Shaping a minibinder against a glutaredoxin-like protein

A tryptophan, set among leucines and a tyrosine on a helical stretch, marks the binding site on this glutaredoxin-like protein from Amniota. The site continues across several strands to a helix bearing charged residues.

Target sequence: MLWFQYAAKQLEKYSSSPLWKQLCAATTNRPVLTLFTKNPCPLCDEAKEVLKPYKNRFILQEVDITLPENAVWHDRYKYDIPVFHLNGQFLMKHRVDVKKFENQLVKLEFQNDNQ

Starting binder, with 83 residues and three helices: SEAARKFLAEQQEKMISTALDIVAMPLENQDDSKDFRELRRSARKLRRELDEMKRKREYSVVKLASIFAQLTALISEFARLMQ

A model of the two together, with the target as the first chain:
């Protein structure tokens, strides 16, 4: 069994728990948007301006890929920044795709409201 | 209530810590290549952040959500490297 199948099976044990669902609902209703960035990054600055109207609908996490602890992301993304993950999953790169981002926000917000 | 929110945050930290343990064990068993060293370094950073919250008994739901997002990203990258 591949390790990520093993990890997914173990995480299913916890994620199917009623307590886990309550924890997810109680801790935050907003997804995490991860911006992989560096200093300076004019395109990253521009992207954050485009995201301003949505600031109350997500949590911004900035990851500076030049820091030693983020070397894995430097190797992956150094030619692609800015890169965005939504809740840890790749979403878009280079610029904000507003239609794609808004569609994902609406989808996640609908799922939260139906819990 | 404040007590209920604190309890739920403590339980979320426990679950994220368990998920990190599940990932860390197979990750420690990989070779000493640059890719796996970098993944291990990133995983250790997340562990330190969780441990600090637990030690201080000061839980941030925003920080916990952010750690979980990064753990999800690490699992995906680990899976990609194993292909």
């Amino acid at each position: 069994m591949l390790w990520f199948q093993y990890a997914a099976k173990q995480l299913e044990k916890y994620s199917s728990s009623p307590l886990w669902k309550q924890l997810c609902a109680a801790t935050t209703n907003r997804p995490v948007l991860t911006l992989f960035t560096k200093n300076p990054c004019p395109l990253c600055d521009e992207a954050k301006e485009v995201l301003k109207p949505y600031k109350n609908r997500f949590i911004l996490q900035e990851v500076d890929i030049t820091l030693p602890e983020n070397a894995v992301w430097h190797d992956r993304y150094k030619y692609d920044i800015p890169v965005f993950h939504l809740n840890g999953q790749f979403l878009m790169k280079h610029r904000v795709d507003v239609k794609k981002f808004e569609n994902q926000l609406v989808k996640l917000e609908f799922q939260n409201d139906n819990q | 209530s404040e007590a209920a929110r604190k309890f739920l945050a403590e339980q979320q930290e426990k679950m994220i810590s368990t998920a990190l343990d599940i990932v860390a064990m197979p990750l420690e068993n990989q070779d000493d290549s640059k890719d796996f060293r970098e993944l291990r370094r990133s995983a250790r950073k997340l562990r330190r952040e969780l441990d600090e919250m637990k030690r201080k008994r000061e839980y941030s739901v925003v920080k916990l959500a952010s750690i979980f997002a990064q753990l999800t990203a690490l699992i995906s990258e680990f899976a990609r490297l194993m292909q």

All structures and binding effects here are computed, and only experiments could confirm them. Each round mutates the running best binder, initially the starting design.

Problem: What do Thr18→Ile in helix 1 and Arg80→Glu in helix 3 do together?

Solution: Computed binding goes down sharply. Binder Thr18 originally rests against target Tyr14, and binder Arg80 against target Arg76. Glutamate might seem a better partner for arginine, but the variant cannot be placed reliably, and neither mutation can be blamed alone.

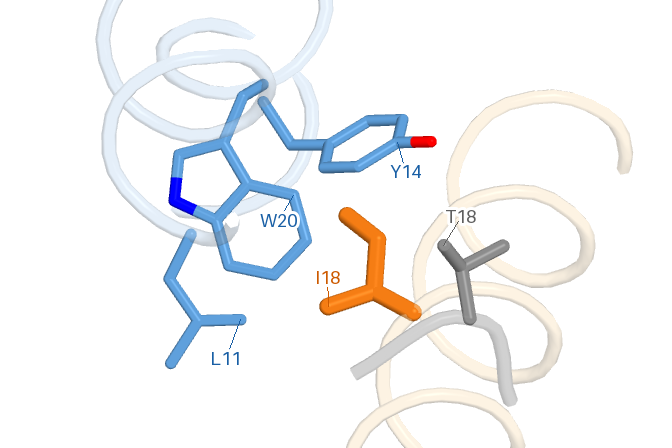
Thr18→Ile overlaid on the earlier pose, with the old side chain gray, the new one orange, and target Leu11, Tyr14 and Trp20 blue. Only one of the repeated predictions is pictured each time, with dashes for its possible hydrogen bonds; the text goes by what most predictions agree on, which may be fewer bonds.

Problem: How does Glu38→Lys in helix 2 fare?

Solution: Predicted affinity decreases greatly. Binder Glu38 lies against target Ala71 and Val72, near the like-charged Asp75. Reversing the charge looks attractive, yet leaves no dependable pose, a result the contacts do not explain.

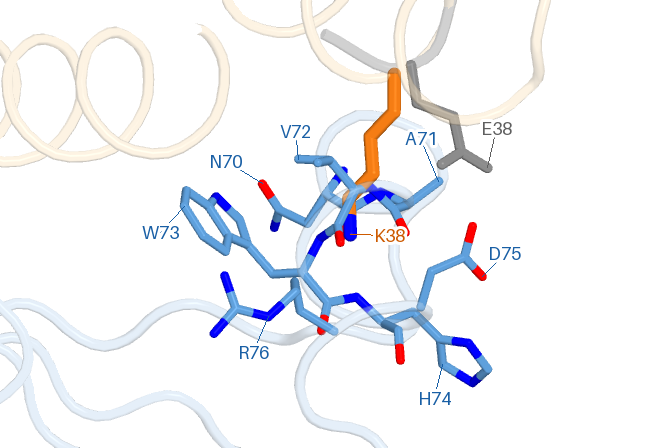
Glu38→Lys on the earlier pose, near target Ala71, Val72 and Asp75.

Problem: What follows from Ala19→Leu in helix 1?

Solution: Computed binding goes down. The alanine touches target Leu11, while leucine also reaches Gln10 and Tyr14. Some contacts appear elsewhere, but binder Met15, Thr18 and Ser66 lose their packing against target Leu19, Tyr14 and Gln61, respectively. The added bulk may shift how the binder sits.

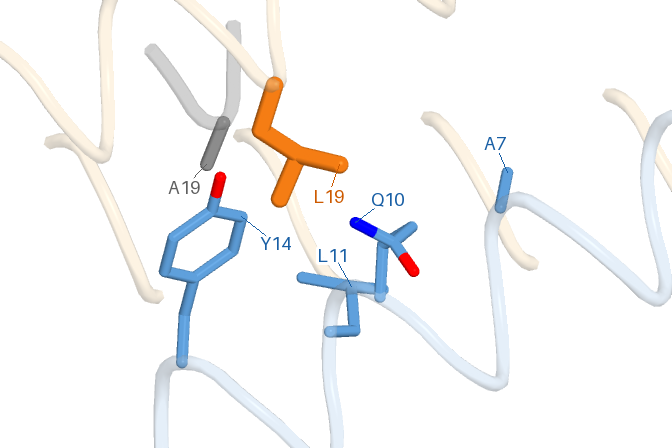
Ala19→Leu beside target Ala7, Gln10, Leu11 and Tyr14.

Problem: What is the effect of Gln70→Val in helix 3?

Solution: Predicted affinity decreases steeply. Binder Gln70 meets Gln61 on a target strand, whereas the variant's position is uncertain. Short, branched valine probably lacks the reach and polarity that suit this neighbor.

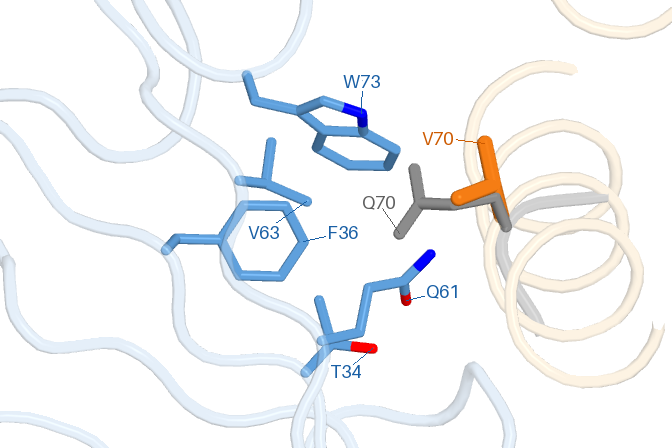
Gln70→Val on the earlier pose, near target Thr34, Gln61 and Val63.

Problem: What happens with Leu74→Asp and Ile75→Asn, adjacent in helix 3?

Solution: Computed binding goes far down. Binder Leu74 only grazes target Trp73, and binder Ile75 contacts target Leu11. No convincing complex emerges with the mutations. A charge at position 74 might disturb hydrophobic packing, but this round cannot separate their effects.

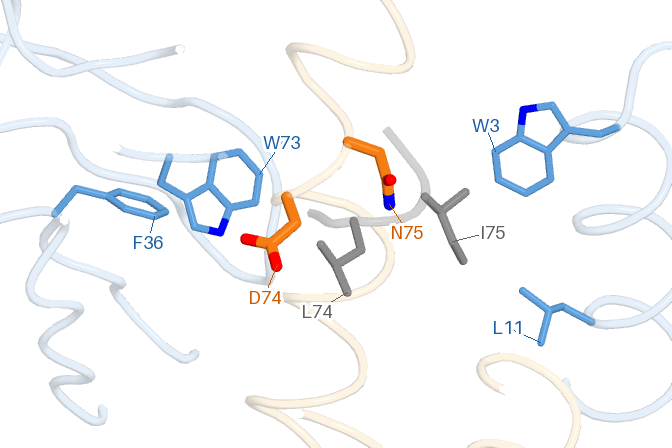
Leu74→Asp and Ile75→Asn on the earlier pose, with target Trp3, Leu11, Phe36 and Trp73.

Problem: How does the binder respond to Arg80→Lys in helix 3?

Solution: There is a large decrease in predicted affinity. Binder Arg80 lies against target Arg76 despite their shared charge, while lysine keeps no consistent contact. The flat ends of arginines can stack, so shape may matter more than charge here.

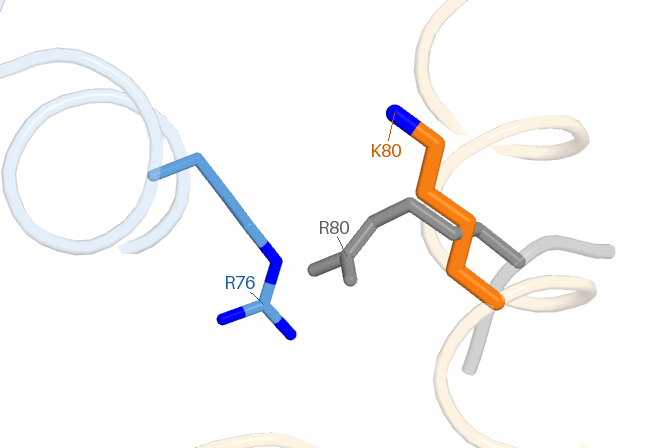
Arg80→Lys beside target Arg76.

Problem: What comes of pairing Phe68→Val with Arg80→Tyr in helix 3?

Solution: Computed binding goes down a long way. Binder Phe68 and Arg80 originally meet target Trp20 and Arg76, respectively, and the variant has no trustworthy placement. Losing the phenyl ring, the arginine or both could be responsible.

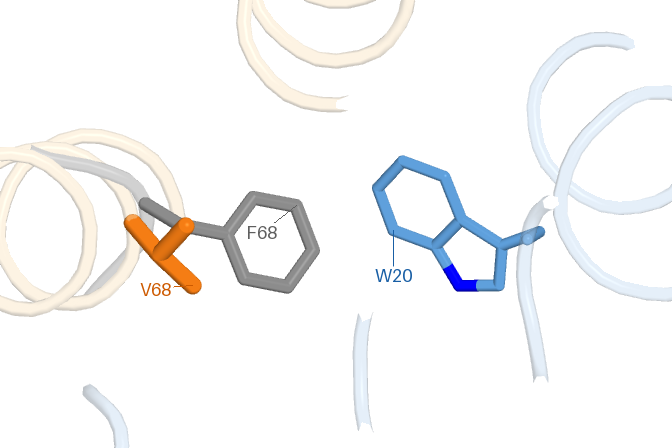
Phe68→Val on the earlier pose, beside target Trp20.

Problem: What does Ala69→Asp do in helix 3?

Solution: Predicted affinity decreases sharply. Binder Ala69 nestles against target Val32 and Asn87, and with aspartate the pose is unresolved. This spot likely has little room for a larger, charged group that needs water around it.

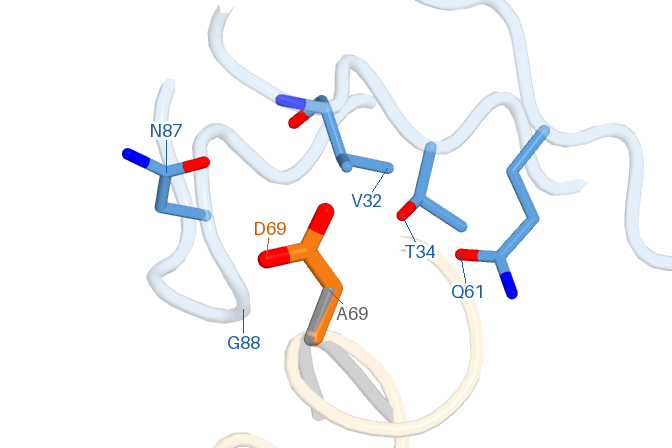
Ala69→Asp on the earlier pose, near target Val32, Asn87 and Gly88.

Problem: How does Glu77→Arg in helix 3 turn out?

Solution: Computed binding goes down heavily. Binder Glu77 touches target Trp73 and forms a salt bridge with target Arg76. Arginine presumably turns that attraction into repulsion, though no reliable pose shows it. The starting design remains the running best.

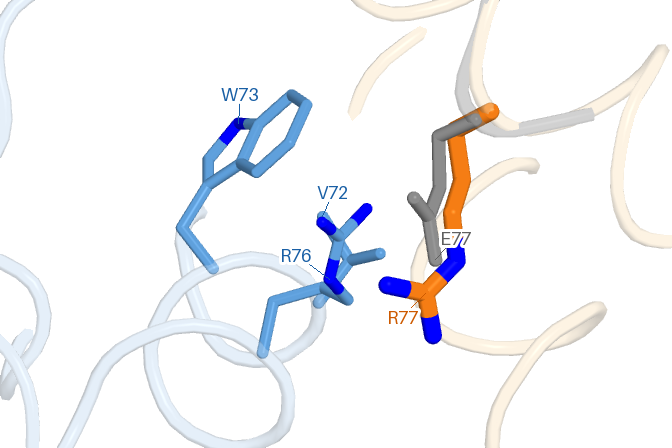
Glu77→Arg on the earlier pose, with target Val72, Trp73 and Arg76.

Problem: What about Asp31→Pro in a loop, together with Ile75→Asn in helix 3?

Solution: Predicted affinity increases, and both mutations join the running best. Where binder Ile75 touches target Leu11, asparagine instead lies against target Phe4 and hydrogen bonds to its backbone. Binder Thr18 gains a hydrogen bond to target Tyr14, while some contacts lapse, including binder Phe68 with target Trp20. Position 31 has no lasting target contact in either form, but proline may stiffen the loop, so the credit cannot be assigned. Asn75 is evidently acceptable here, which casts suspicion on its earlier companion, Leu74→Asp.

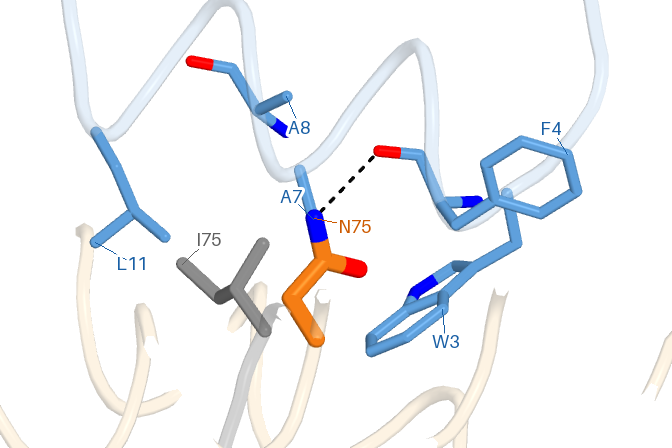
Ile75→Asn among target Trp3, Phe4, Ala7, Ala8 and Leu11.

Problem: With Pro31 and Asn75 in the binder, what does Arg80→Lys do?

Solution: Again computed binding goes far down. The arginine still meets target Arg76 in the running best, whereas the lysine variant cannot be positioned with confidence. Positive charge alone seems insufficient.

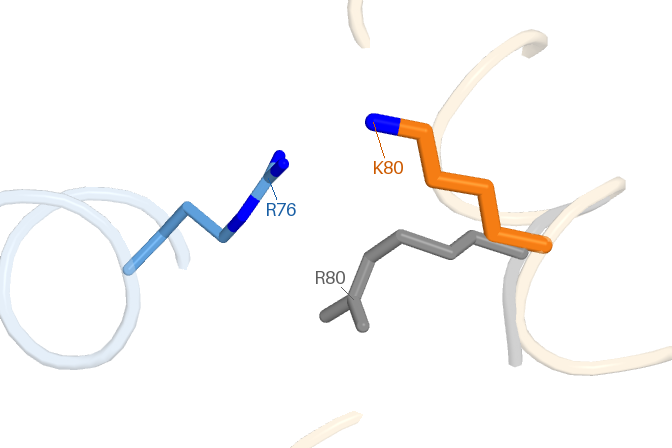
Arg80→Lys on the earlier pose, next to target Arg76.

Problem: How do Met15→Trp and Thr18→Ile in helix 1 compare with the running best?

Solution: Predicted affinity is about unchanged, and neither is kept. Tryptophan contacts target Tyr14 and Trp20, as methionine does. Isoleucine gives up threonine's hydrogen bond to target Tyr14 and merely brushes Gln10. The mutations may each be neutral, or may offset one another.

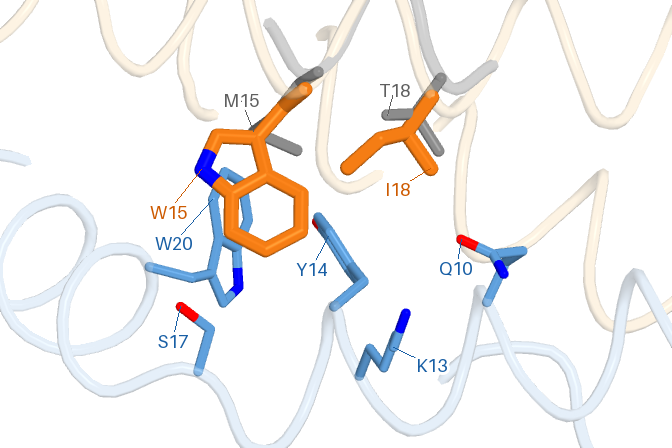
Met15→Trp and Thr18→Ile near target Gln10, Tyr14 and Trp20.

Problem: What results from Leu71→Ile in helix 3?

Solution: Computed binding goes up, making this the running best. Both side chains touch target Leu11, and the differences appear in helix 1. Binder Leu8 gains contact with target Gln22, and binder Gln12 meets target Leu19 and hydrogen bonds to its backbone. Meanwhile, binder Thr18 leaves target Tyr14 and binder Ile22 leaves target Trp3. Branching closer to the backbone may subtly reseat the helices.

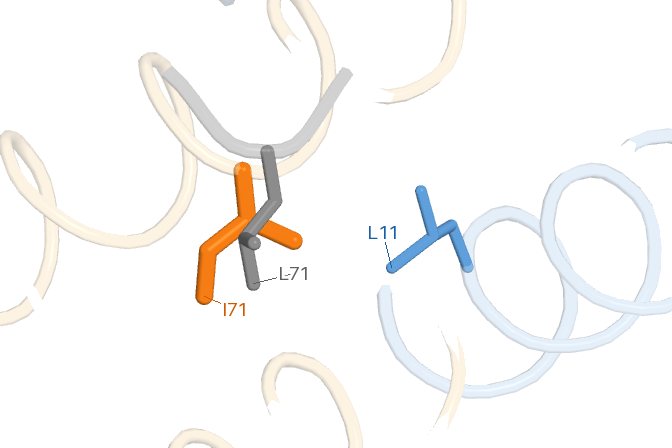
Leu71→Ile beside target Leu11.

Problem: What happens when Glu77→Arg and Arg80→Lys are combined in helix 3?

Solution: Predicted affinity decreases greatly. Both original residues engage target Arg76, the glutamate through a salt bridge, and the variant finds no clear pose. This agrees with each mutation's result alone.

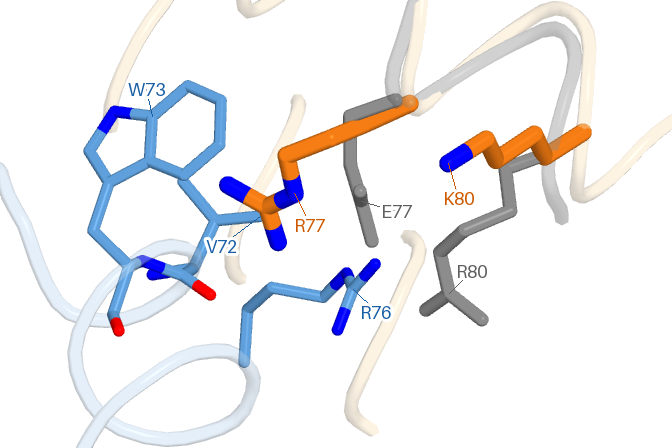
Glu77→Arg and Arg80→Lys on the earlier pose, with target Val72, Trp73 and Arg76.

Problem: How does Phe68→Asn in helix 3 fare?

Solution: Computed binding goes down steeply. In the running best, binder Phe68 sits among target Leu11, Tyr14 and Trp20, while the variant's placement is doubtful. Asparagine, like valine earlier, is probably too small to fill this hydrophobic space.

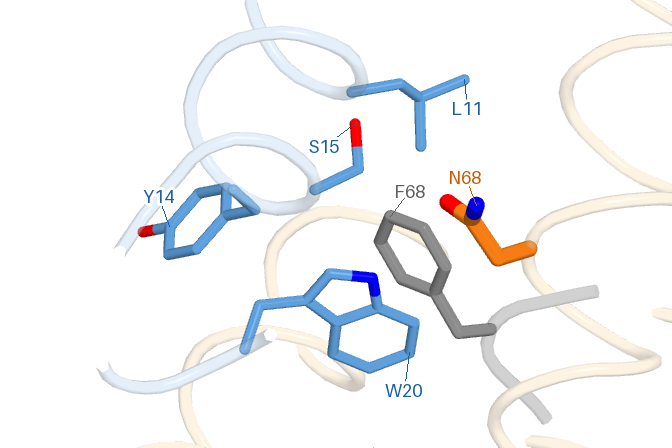
Phe68→Asn near target Leu11, Tyr14, Ser15 and Trp20.

Problem: What do Ala19→Asp in helix 1 and Val61→Tyr in helix 3 bring?

Solution: A large decrease in predicted affinity follows. Binder Ala19 now touches target Tyr14, and binder Val61 fits against target Leu23, Ala26 and Thr27. The variant yields no credible pose, perhaps because of the new charge, the added bulk or both.

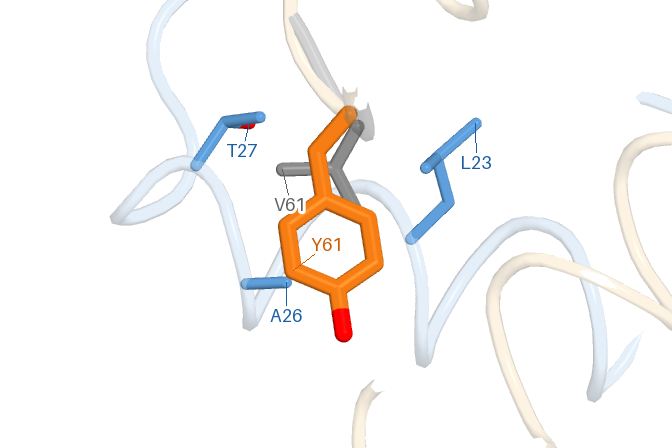
Val61→Tyr on the earlier pose, with target Leu23, Ala26 and Thr27.

The overall best design carries Asp31→Pro, Leu71→Ile and Ile75→Asn. Its interface is confidently modelled, and its predicted affinity is far above that of the start.

Final sequence: SEAARKFLAEQQEKMISTALDIVAMPLENQPDSKDFRELRRSARKLRRELDEMKRKREYSVVKLASIFAQITALNSEFARLMQ

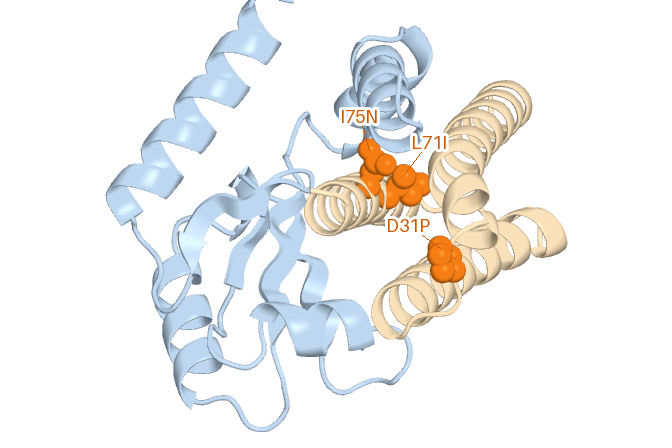
The final complex, with the target pale blue, the binder pale orange and side chains that differ from the start as orange spheres.

The predictions favor a binder whose helix 3 carries the interface: aromatic Phe68 among target Leu11, Tyr14 and Trp20, small Ala69 against target Val32, and long, polar Gln70 hydrogen bonding to target Gln61. Target Arg76 is best served by acidic Glu77 together with Arg80 on the binder. Isoleucine is preferred to leucine at binder position 71, and Asn75, reaching the backbone of target Phe4, is favored when paired with binder Pro31. Helix 1 adds hydrophobic cover around target Tyr14 through binder Met15, Ala19 and Ile22.

On the binder, the predictions argue against enlarging Ala19, charging Ala69, shrinking Phe68 or Gln70, reversing the charge of Glu38 or Glu77, and replacing Arg80 even with lysine. Aspartate at 74 and tyrosine at 61 are also suspect, though each is tested only in a pair. Like charges lying close together are not, on this target, reason enough to change a residue.